The target is a GrpB family protein from Priestia. Its binding site combines a helical surface, several strands and neighboring loops, with hydrophobic patches set among charged residues.

Target sequence: MLGLERGLVKLEPYNDKWSKLFDEERELLSSRLKELIIAIEHVGSTSIEGLFAKPIIDIAIGVSSLDVIIKLKEKVKALGYVEVPVSIEGKHVFARYNEKKITHFLHVMIYNQSLWIDQISFRDYLRSDPDAKIEY

The starting design is a 77-residue minibinder that meets this site with two helices: NLEELLMILHIIQLAMIDLEILMAALERRKERHGDDPEDLKKIKKYYKELKKEYEPYKAAEEDEKKEIKEEEEAEAQ

In silico complex, binder last:
């Protein structure tokens, strides 16, 4: 099951369906955003097989310039995304709500700058480690 | 506004928890292999930055809750 209600924090064992749910959202976002984006990547703990994670899909979206945020915000609104008004340097965060549950986060940042590179590196480094799983 | 503060706090809390999970996985790898990966240093830096954002919002939420309680107690007089 995907999503957390407002105010809830819950960790779940790795769910094989998280990868498929990311792919579904990537297709939807790619279709809606097309030329506005350079790349879409599954990031965060749900992207690493074997880890406990919050059941929310984290998505990194790489753009050429943060000027595209105005257009991007309007295009993802129809999918249920709302920009989160947090002050995080170098990125804009959107949360998708489905029936009062947060199901996805978008992290929009400039492609191939340090923040983007670091997110991908964390994922890839942990994916390369067969012993990364949390023991029960 | 309290409702906005709660939403922001929840989002930051979820982001911090995700980093904590990744840091724990990186720490376990460091212990197993005896290395000190640059990724562990970087993710700890991002966590510290996020925690700095969390703390003022948490304080503002506590102040707002205190004001609401004081108004409710005064109205009950």
């Amino acid at each position: 099951m995907l999503g957390l209600e407002r105010g809830l924090v819950k960790l779940e064992p790795y769910n094989d369906k998280w990868s498929k749910l990311f792919d579904e959202e990537r297709e939807l976002l790619s279709s809606r955003l097309k030329e506005l984006i350079i790349a879409i990547e599954h990031v965060g703990s749900t992207s690493i097989e074997g880890l406990f994670a919050k059941p929310i899909i984290d998505i990194a979206i790489g753009v050429s310039s943060l000027d595209v945020i105005i257009k991007l915000k309007e295009k993802v609104k129809a999918l249920g995304y709302v920009e989160v008004p947090v002050s995080i340097e170098g990125k804009h965060v959107f949360a998708r709500y489905n029936e009062k549950k947060i199901t996805h986060f978008l992290h929009v940042m400039i492609y191939n700058q340090s923040l983007w590179i670091d997110q991908i590196s964390f994922r890839d480094y942990l994916r390369s480690d067969p012993d990364a799983k949390i023991e029960y | 506004n309290l409702e906005e503060l709660l939403m922001i706090l929840h989002i930051i809390q979820l982001a911090m928890i995700d980093l904590e999970i990744l840091m724990a996985a990186l720490e376990r790898r460091k212990e197993r292999h005896g290395d000190d990966p640059e990724d562990l240093k970087k993710i700890k830096k991002y966590y510290k930055e996020l925690k700095k954002e969390y703390e003022p919002y948490k304080a503002a939420e506590e102040d707002e809750k205190k004001e609401i309680k004081e108004e409710e107690e005064a109205e009950a007089q």

All structures and binding effects described here are computed predictions, not measurements. Each round alters the working design, the best so far, and is judged against it. Replacements are always in the binder.

## Round 1: Positions 17, 18 and 22

What does I17D/D18E/L22V do in the first helix?

Result: It is computed to be strongly unfavorable and is discarded. Originally, Ile17 rests against target Val9, Asp18 hydrogen-bonds to target Ser45 and pairs with target Lys54, and Leu22 contacts target Gly44, Ser45 and Leu126. The variant cannot be placed reliably on the target, so its contacts are unknown, and no single replacement can be blamed.

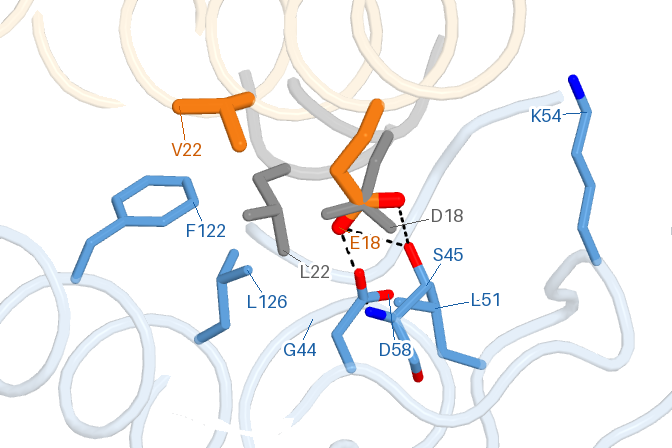
D18E/L22V near target Ser45, Lys54 and Leu126, with old side chains gray, new ones orange and target residues blue. Throughout, dashed lines are the polar contacts of just the one model drawn; the text counts only contacts that most of the models share.

## Round 2: Position 7

How does M7D, an added negative charge in the first helix, fare?

Result: It is expected to enhance affinity and enters the working design. Met7 only grazes target Pro85 and Tyr97, whereas Asp7 lies against target Arg6 and forms a salt bridge with it. Exchanging a little-used hydrophobic group for a complementary charge probably explains the gain.

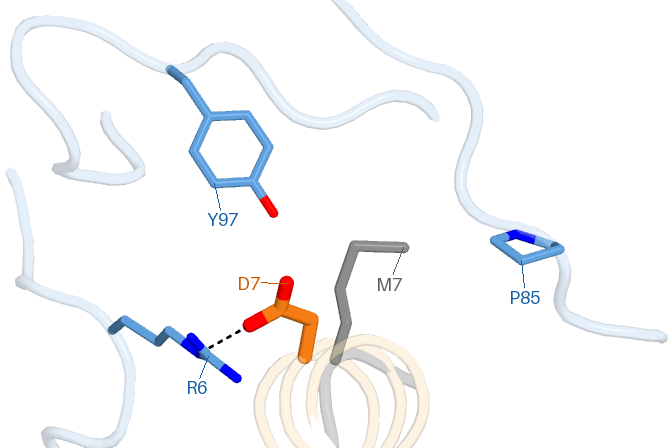
M7D with target Arg6, Pro85 and Tyr97.

## Round 3: Position 39

What follows from D39Q in the second helix?

Result: The replacement is computed to be favorable and is kept. Asp39 hydrogen-bonds to target Ser121 and touches target Phe122; the longer, neutral Gln39 bonds to target Tyr125 instead. The binder shifts, bringing its Asp7 into a hydrogen bond with target Tyr97 and its Ile11 against target Ala95, while its His10 leaves target Gly7. The benefit may come from this wider reseating.

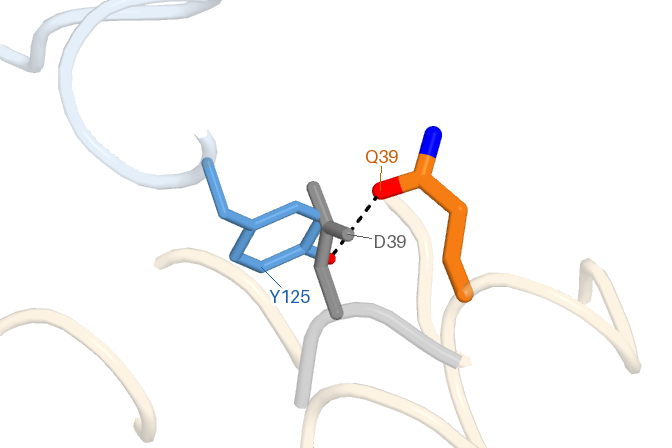
D39Q beside target Tyr125, with the old binder superimposed on the new pose.

## Round 4: Position 22

How does the first helix respond to L22D?

Result: L22D is expected to reduce affinity, so leucine stays. Leu22 now fits against target Gly44, Ser45 and Phe122, and aspartate retains only the Phe122 contact. Binder Asp18 also loses a hydrogen bond to target Ser45, and binder Arg28 its salt bridge to target Asp131. A carboxylate here probably sheds water without finding a compensating charge.

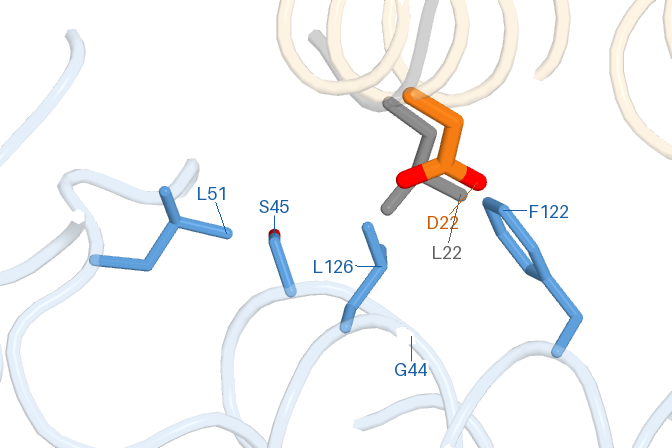
L22D with target Gly44, Ser45 and Phe122.

## Round 5: Position 46

What happens when Y46F removes a hydroxyl from the second helix?

Result: The change is computed to be neutral and is not kept. Phe46 loses the hydrogen bond to target Ser121 but still lies against target Ser121, Phe122 and Tyr125. The ring appears to matter more than the hydroxyl.

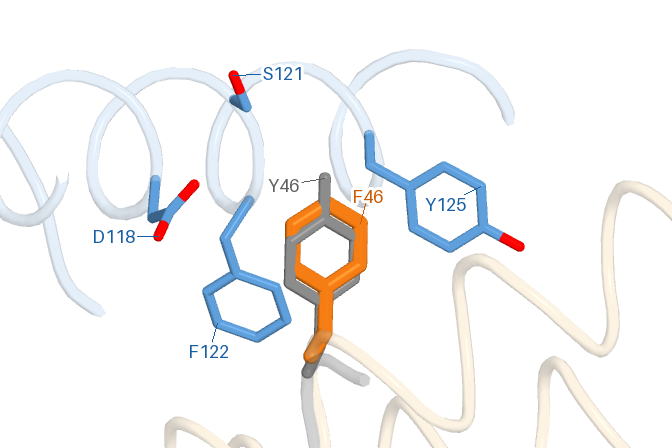
Y46F with target Ser121, Phe122 and Tyr125.

## Round 6: Positions 17, 32 and 43

What comes of I17V/R32E/I43V, which trims a side chain in each helix and reverses a charge in the first?

Result: Affinity is expected to stay about level, and the working design stands. Arg32 forms salt bridges with target Asp129 and Asp131, while Glu32, charged like them, has no stable partner. Val17 touches target Val9 and Lys54, where Ile17 by now lacks lasting contact, and Val43 preserves contact with target Tyr125. Gains may offset losses, or those salt bridges may contribute little.

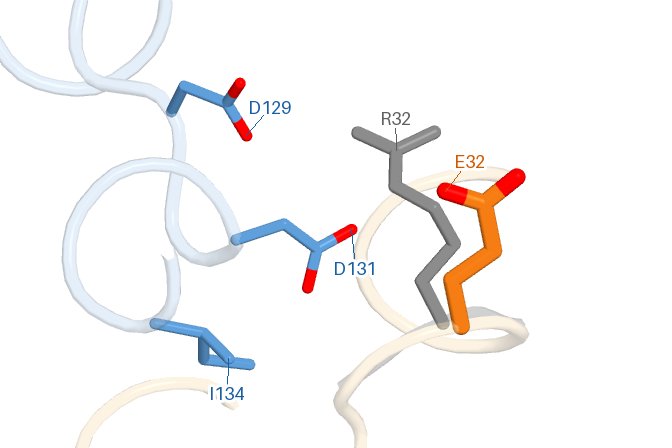
R32E with target Asp129, Asp131 and Ile134.

## Round 7: Positions 13, 17 and 50

How does Q13E/I17L/L50N, spread across both helices, compare?

Result: It is computed to be neutral and is set aside. Neither Gln13 nor Glu13 engages the target consistently. Leu17 gains contact with target Lys54, and the polar Asn50 touches target Phe122 as Leu50 does. Small opposing effects could be hidden in the combination.

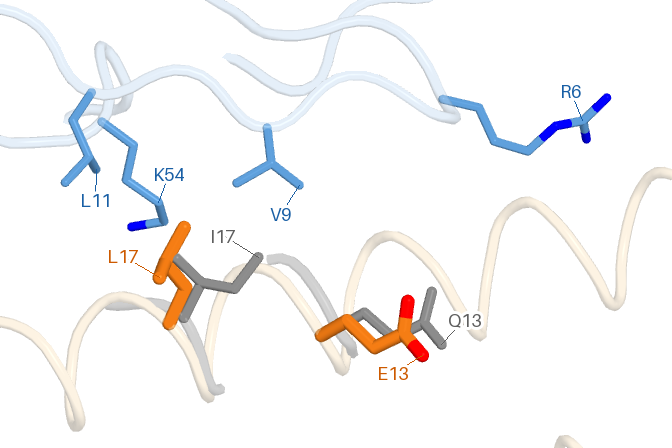
Q13E/I17L near target Arg6, Val9, Leu11 and Lys54.

## Round 8: Position 17

What does I17L do alone?

Result: No appreciable affinity change is expected, and Ile17 remains. The differently branched leucine again reaches target Lys54, but this extra contact seems to be worth little.

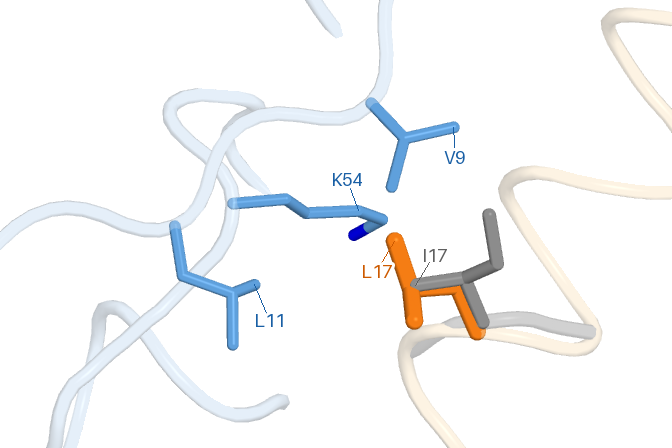
I17L with target Val9, Leu11 and Lys54.

## Round 9: Position 13

What is the effect of Q13H in the first helix?

Result: It is computed to be neutral and is dropped. Histidine, like glutamine, finds no lasting partner, although the backbone of binder Glu3 gains a hydrogen bond to target Arg6. Position 13 probably contributes little to the interface.

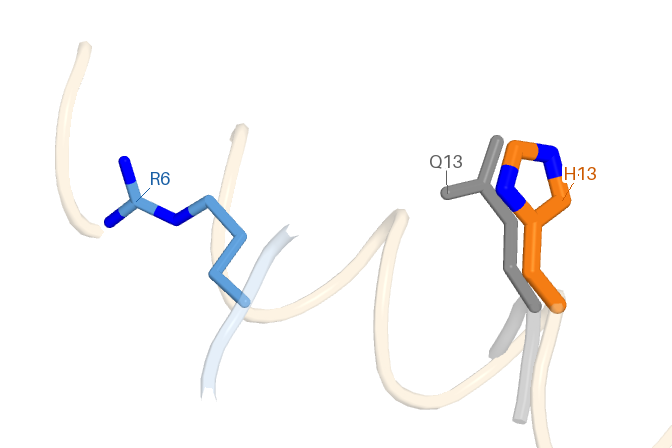
Q13H near target Arg6.

## Round 10: Position 14

How does L14Y, a larger side chain in the first helix, fare?

Result: Expected affinity is about the same, so Leu14 stays. Tyrosine keeps leucine's contacts with target Ile56 and Ile102 and adds target Lys54 and Phe105. Meanwhile, target Arg6 gains a salt bridge with binder Glu20 and loses contact with binder His10. This largely hydrophobic patch seems to accept a ring without rewarding it.

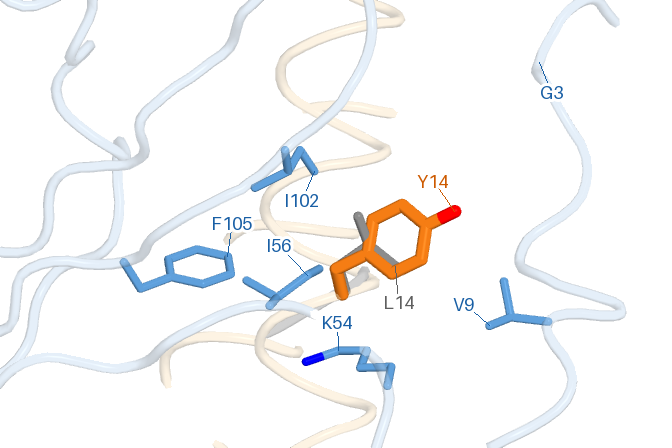
L14Y with target Lys54, Ile56, Ile102 and Phe105.

## Round 11: Position 42

What does K42N, which removes a charge from the second helix, bring?

Result: The replacement is computed to be neutral and is not adopted. Both side chains lean on target Tyr125, suggesting that this contact needs neither lysine's length nor its charge.

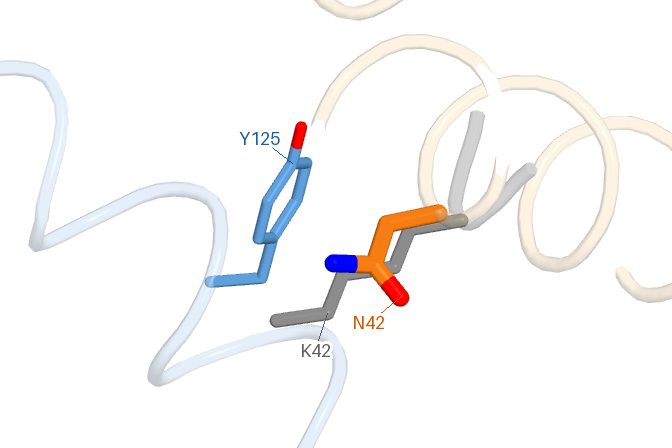
K42N beside target Tyr125.

## Round 12: Position 9

What happens with L9T in the first helix?

Result: It is computed to be unfavorable, and Leu9 is retained. Neither residue makes lasting target contact, so direct interactions do not explain the loss. The binder shifts, however: its Asp7 leaves target Tyr97 and its Ile11 leaves target Ala95, while its His10 returns to target Gly7. Threonine, being beta-branched and less suited to helices, may disturb the binder's own structure.

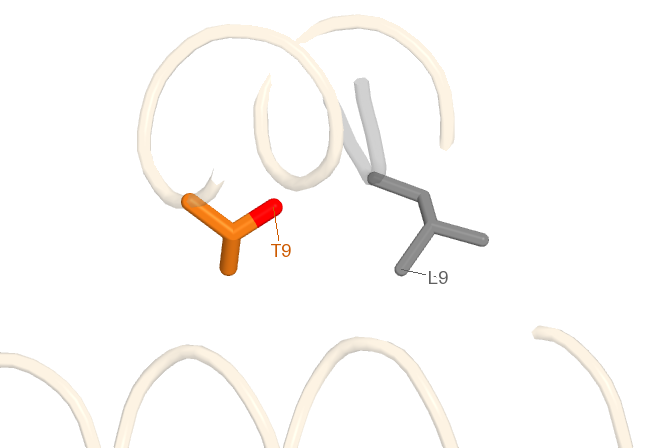
L9T with the old binder superimposed on the new pose and no target residue near enough to show.

## Round 13: Position 53

How does E53L in the second helix compare?

Result: It is expected to leave affinity essentially unchanged, and Glu53 stays. Leucine maintains contact with target Ile88 but gives up the salt bridge to target Lys91. That bridge may be dispensable, or hydrophobic contact may make up for it.

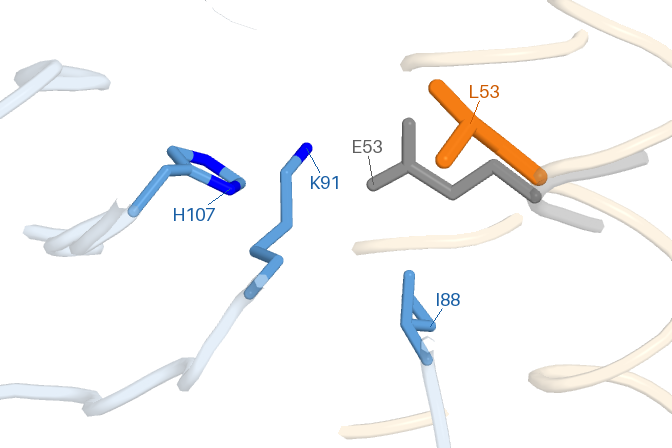
E53L with target Ile88, Lys91 and His107.

## Round 14: Position 7 again

What follows when D7E lengthens the acidic side chain?

Result: The change is computed to be neutral, so Asp7 remains. Both acids touch and hydrogen-bond to target Tyr97, which suggests that either length can place the carboxylate suitably.

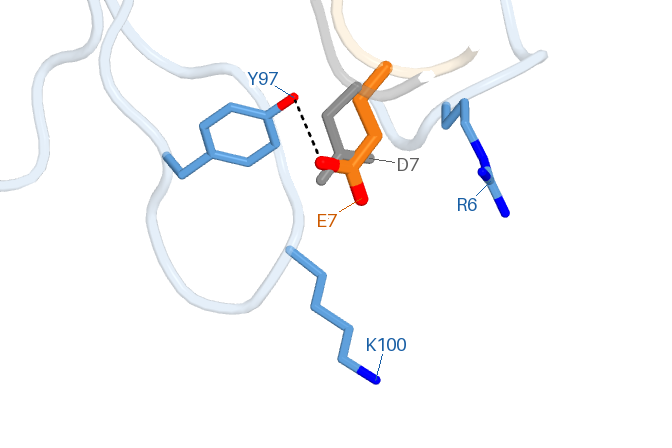
D7E with target Arg6, Tyr97 and Lys100.

## Round 15: Position 9 again

What does the aromatic replacement L9Y do?

Result: Affinity is expected to hold steady, and the working design is unchanged. Like leucine, Tyr9 has no persistent target partner. Considered alongside threonine, it suggests that this position prefers a larger side chain or one without beta branching.

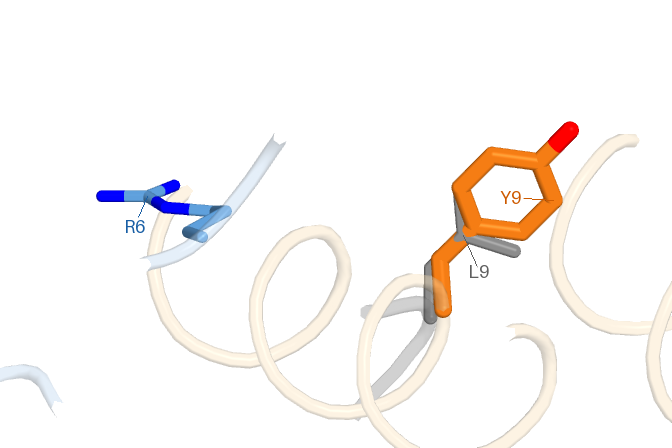
L9Y near target Arg6.

## Round 16: Positions 10, 56 and 67

How does H10F/P56N/E67L, involving both helices, fare?

Result: The set is expected to enhance affinity and is carried forward. His10 rests on target Arg6, whereas the more hydrophobic Phe10 spreads across target Leu4, Glu5, Arg6, Val9 and Ile102. Asn56 keeps proline's contact with target Ile88 and may relieve strain in the second helix. Position 67 has no stable target contact before or after. The broader packing of Phe10 is a plausible cause, but no variant isolates it.

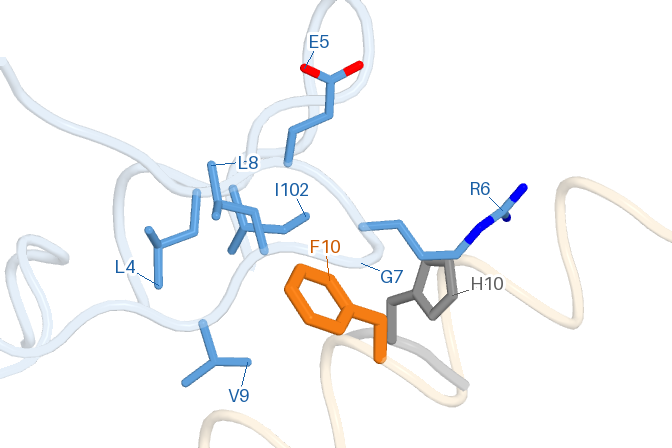
H10F with target Leu4, Glu5, Arg6, Val9 and Ile102.

## The final design

The best design carries M7D/H10F/D39Q/P56N/E67L. Its interface is modelled with confidence, and it is computed to be far more favorable than the start.

Final sequence: NLEELLDILFIIQLAMIDLEILMAALERRKERHGDDPEQLKKIKKYYKELKKEYENYKAAEEDEKKLIKEEEEAEAQ

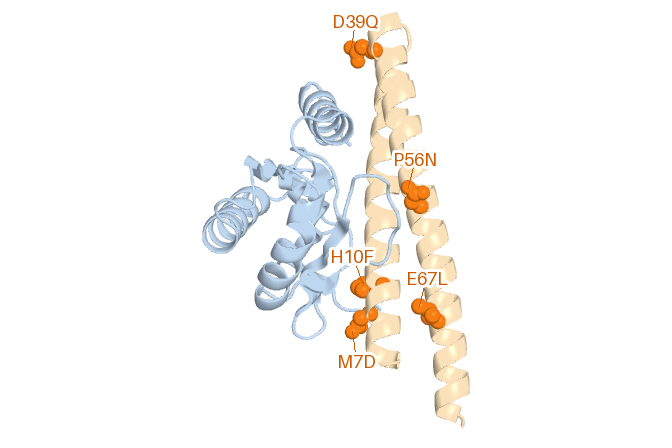
The final complex, with the target pale blue, the binder pale orange and side chains that differ from the start as orange spheres.

## What this target wants

On the binder's first helix, the predictions favor an acid at position 7, near target Arg6 and Tyr97, and a hydrophobic face. There, Ile11 and Leu14 cover target Ile102 and Phe105, and Leu22 meets target Gly44, Ser45 and Phe122. Phe10 extends that face, though it is supported only together with Asn56 and Leu67. Asp18 supplies a polar link to target Ser45 and Lys54, but is never varied alone.

On the second helix, they favor glutamine over aspartate at position 39, beside target Tyr125, and accept either tyrosine or phenylalanine at 46, against target Phe122. Binder positions 13, 14, 17, 42 and 53 tolerate the single replacements tried without predicted gain, even when contacts are added.

The predictions argue against aspartate at position 22, the combination I17D/D18E/L22V, and threonine at position 9, where a residue outside the direct interface appears to influence how the whole binder sits.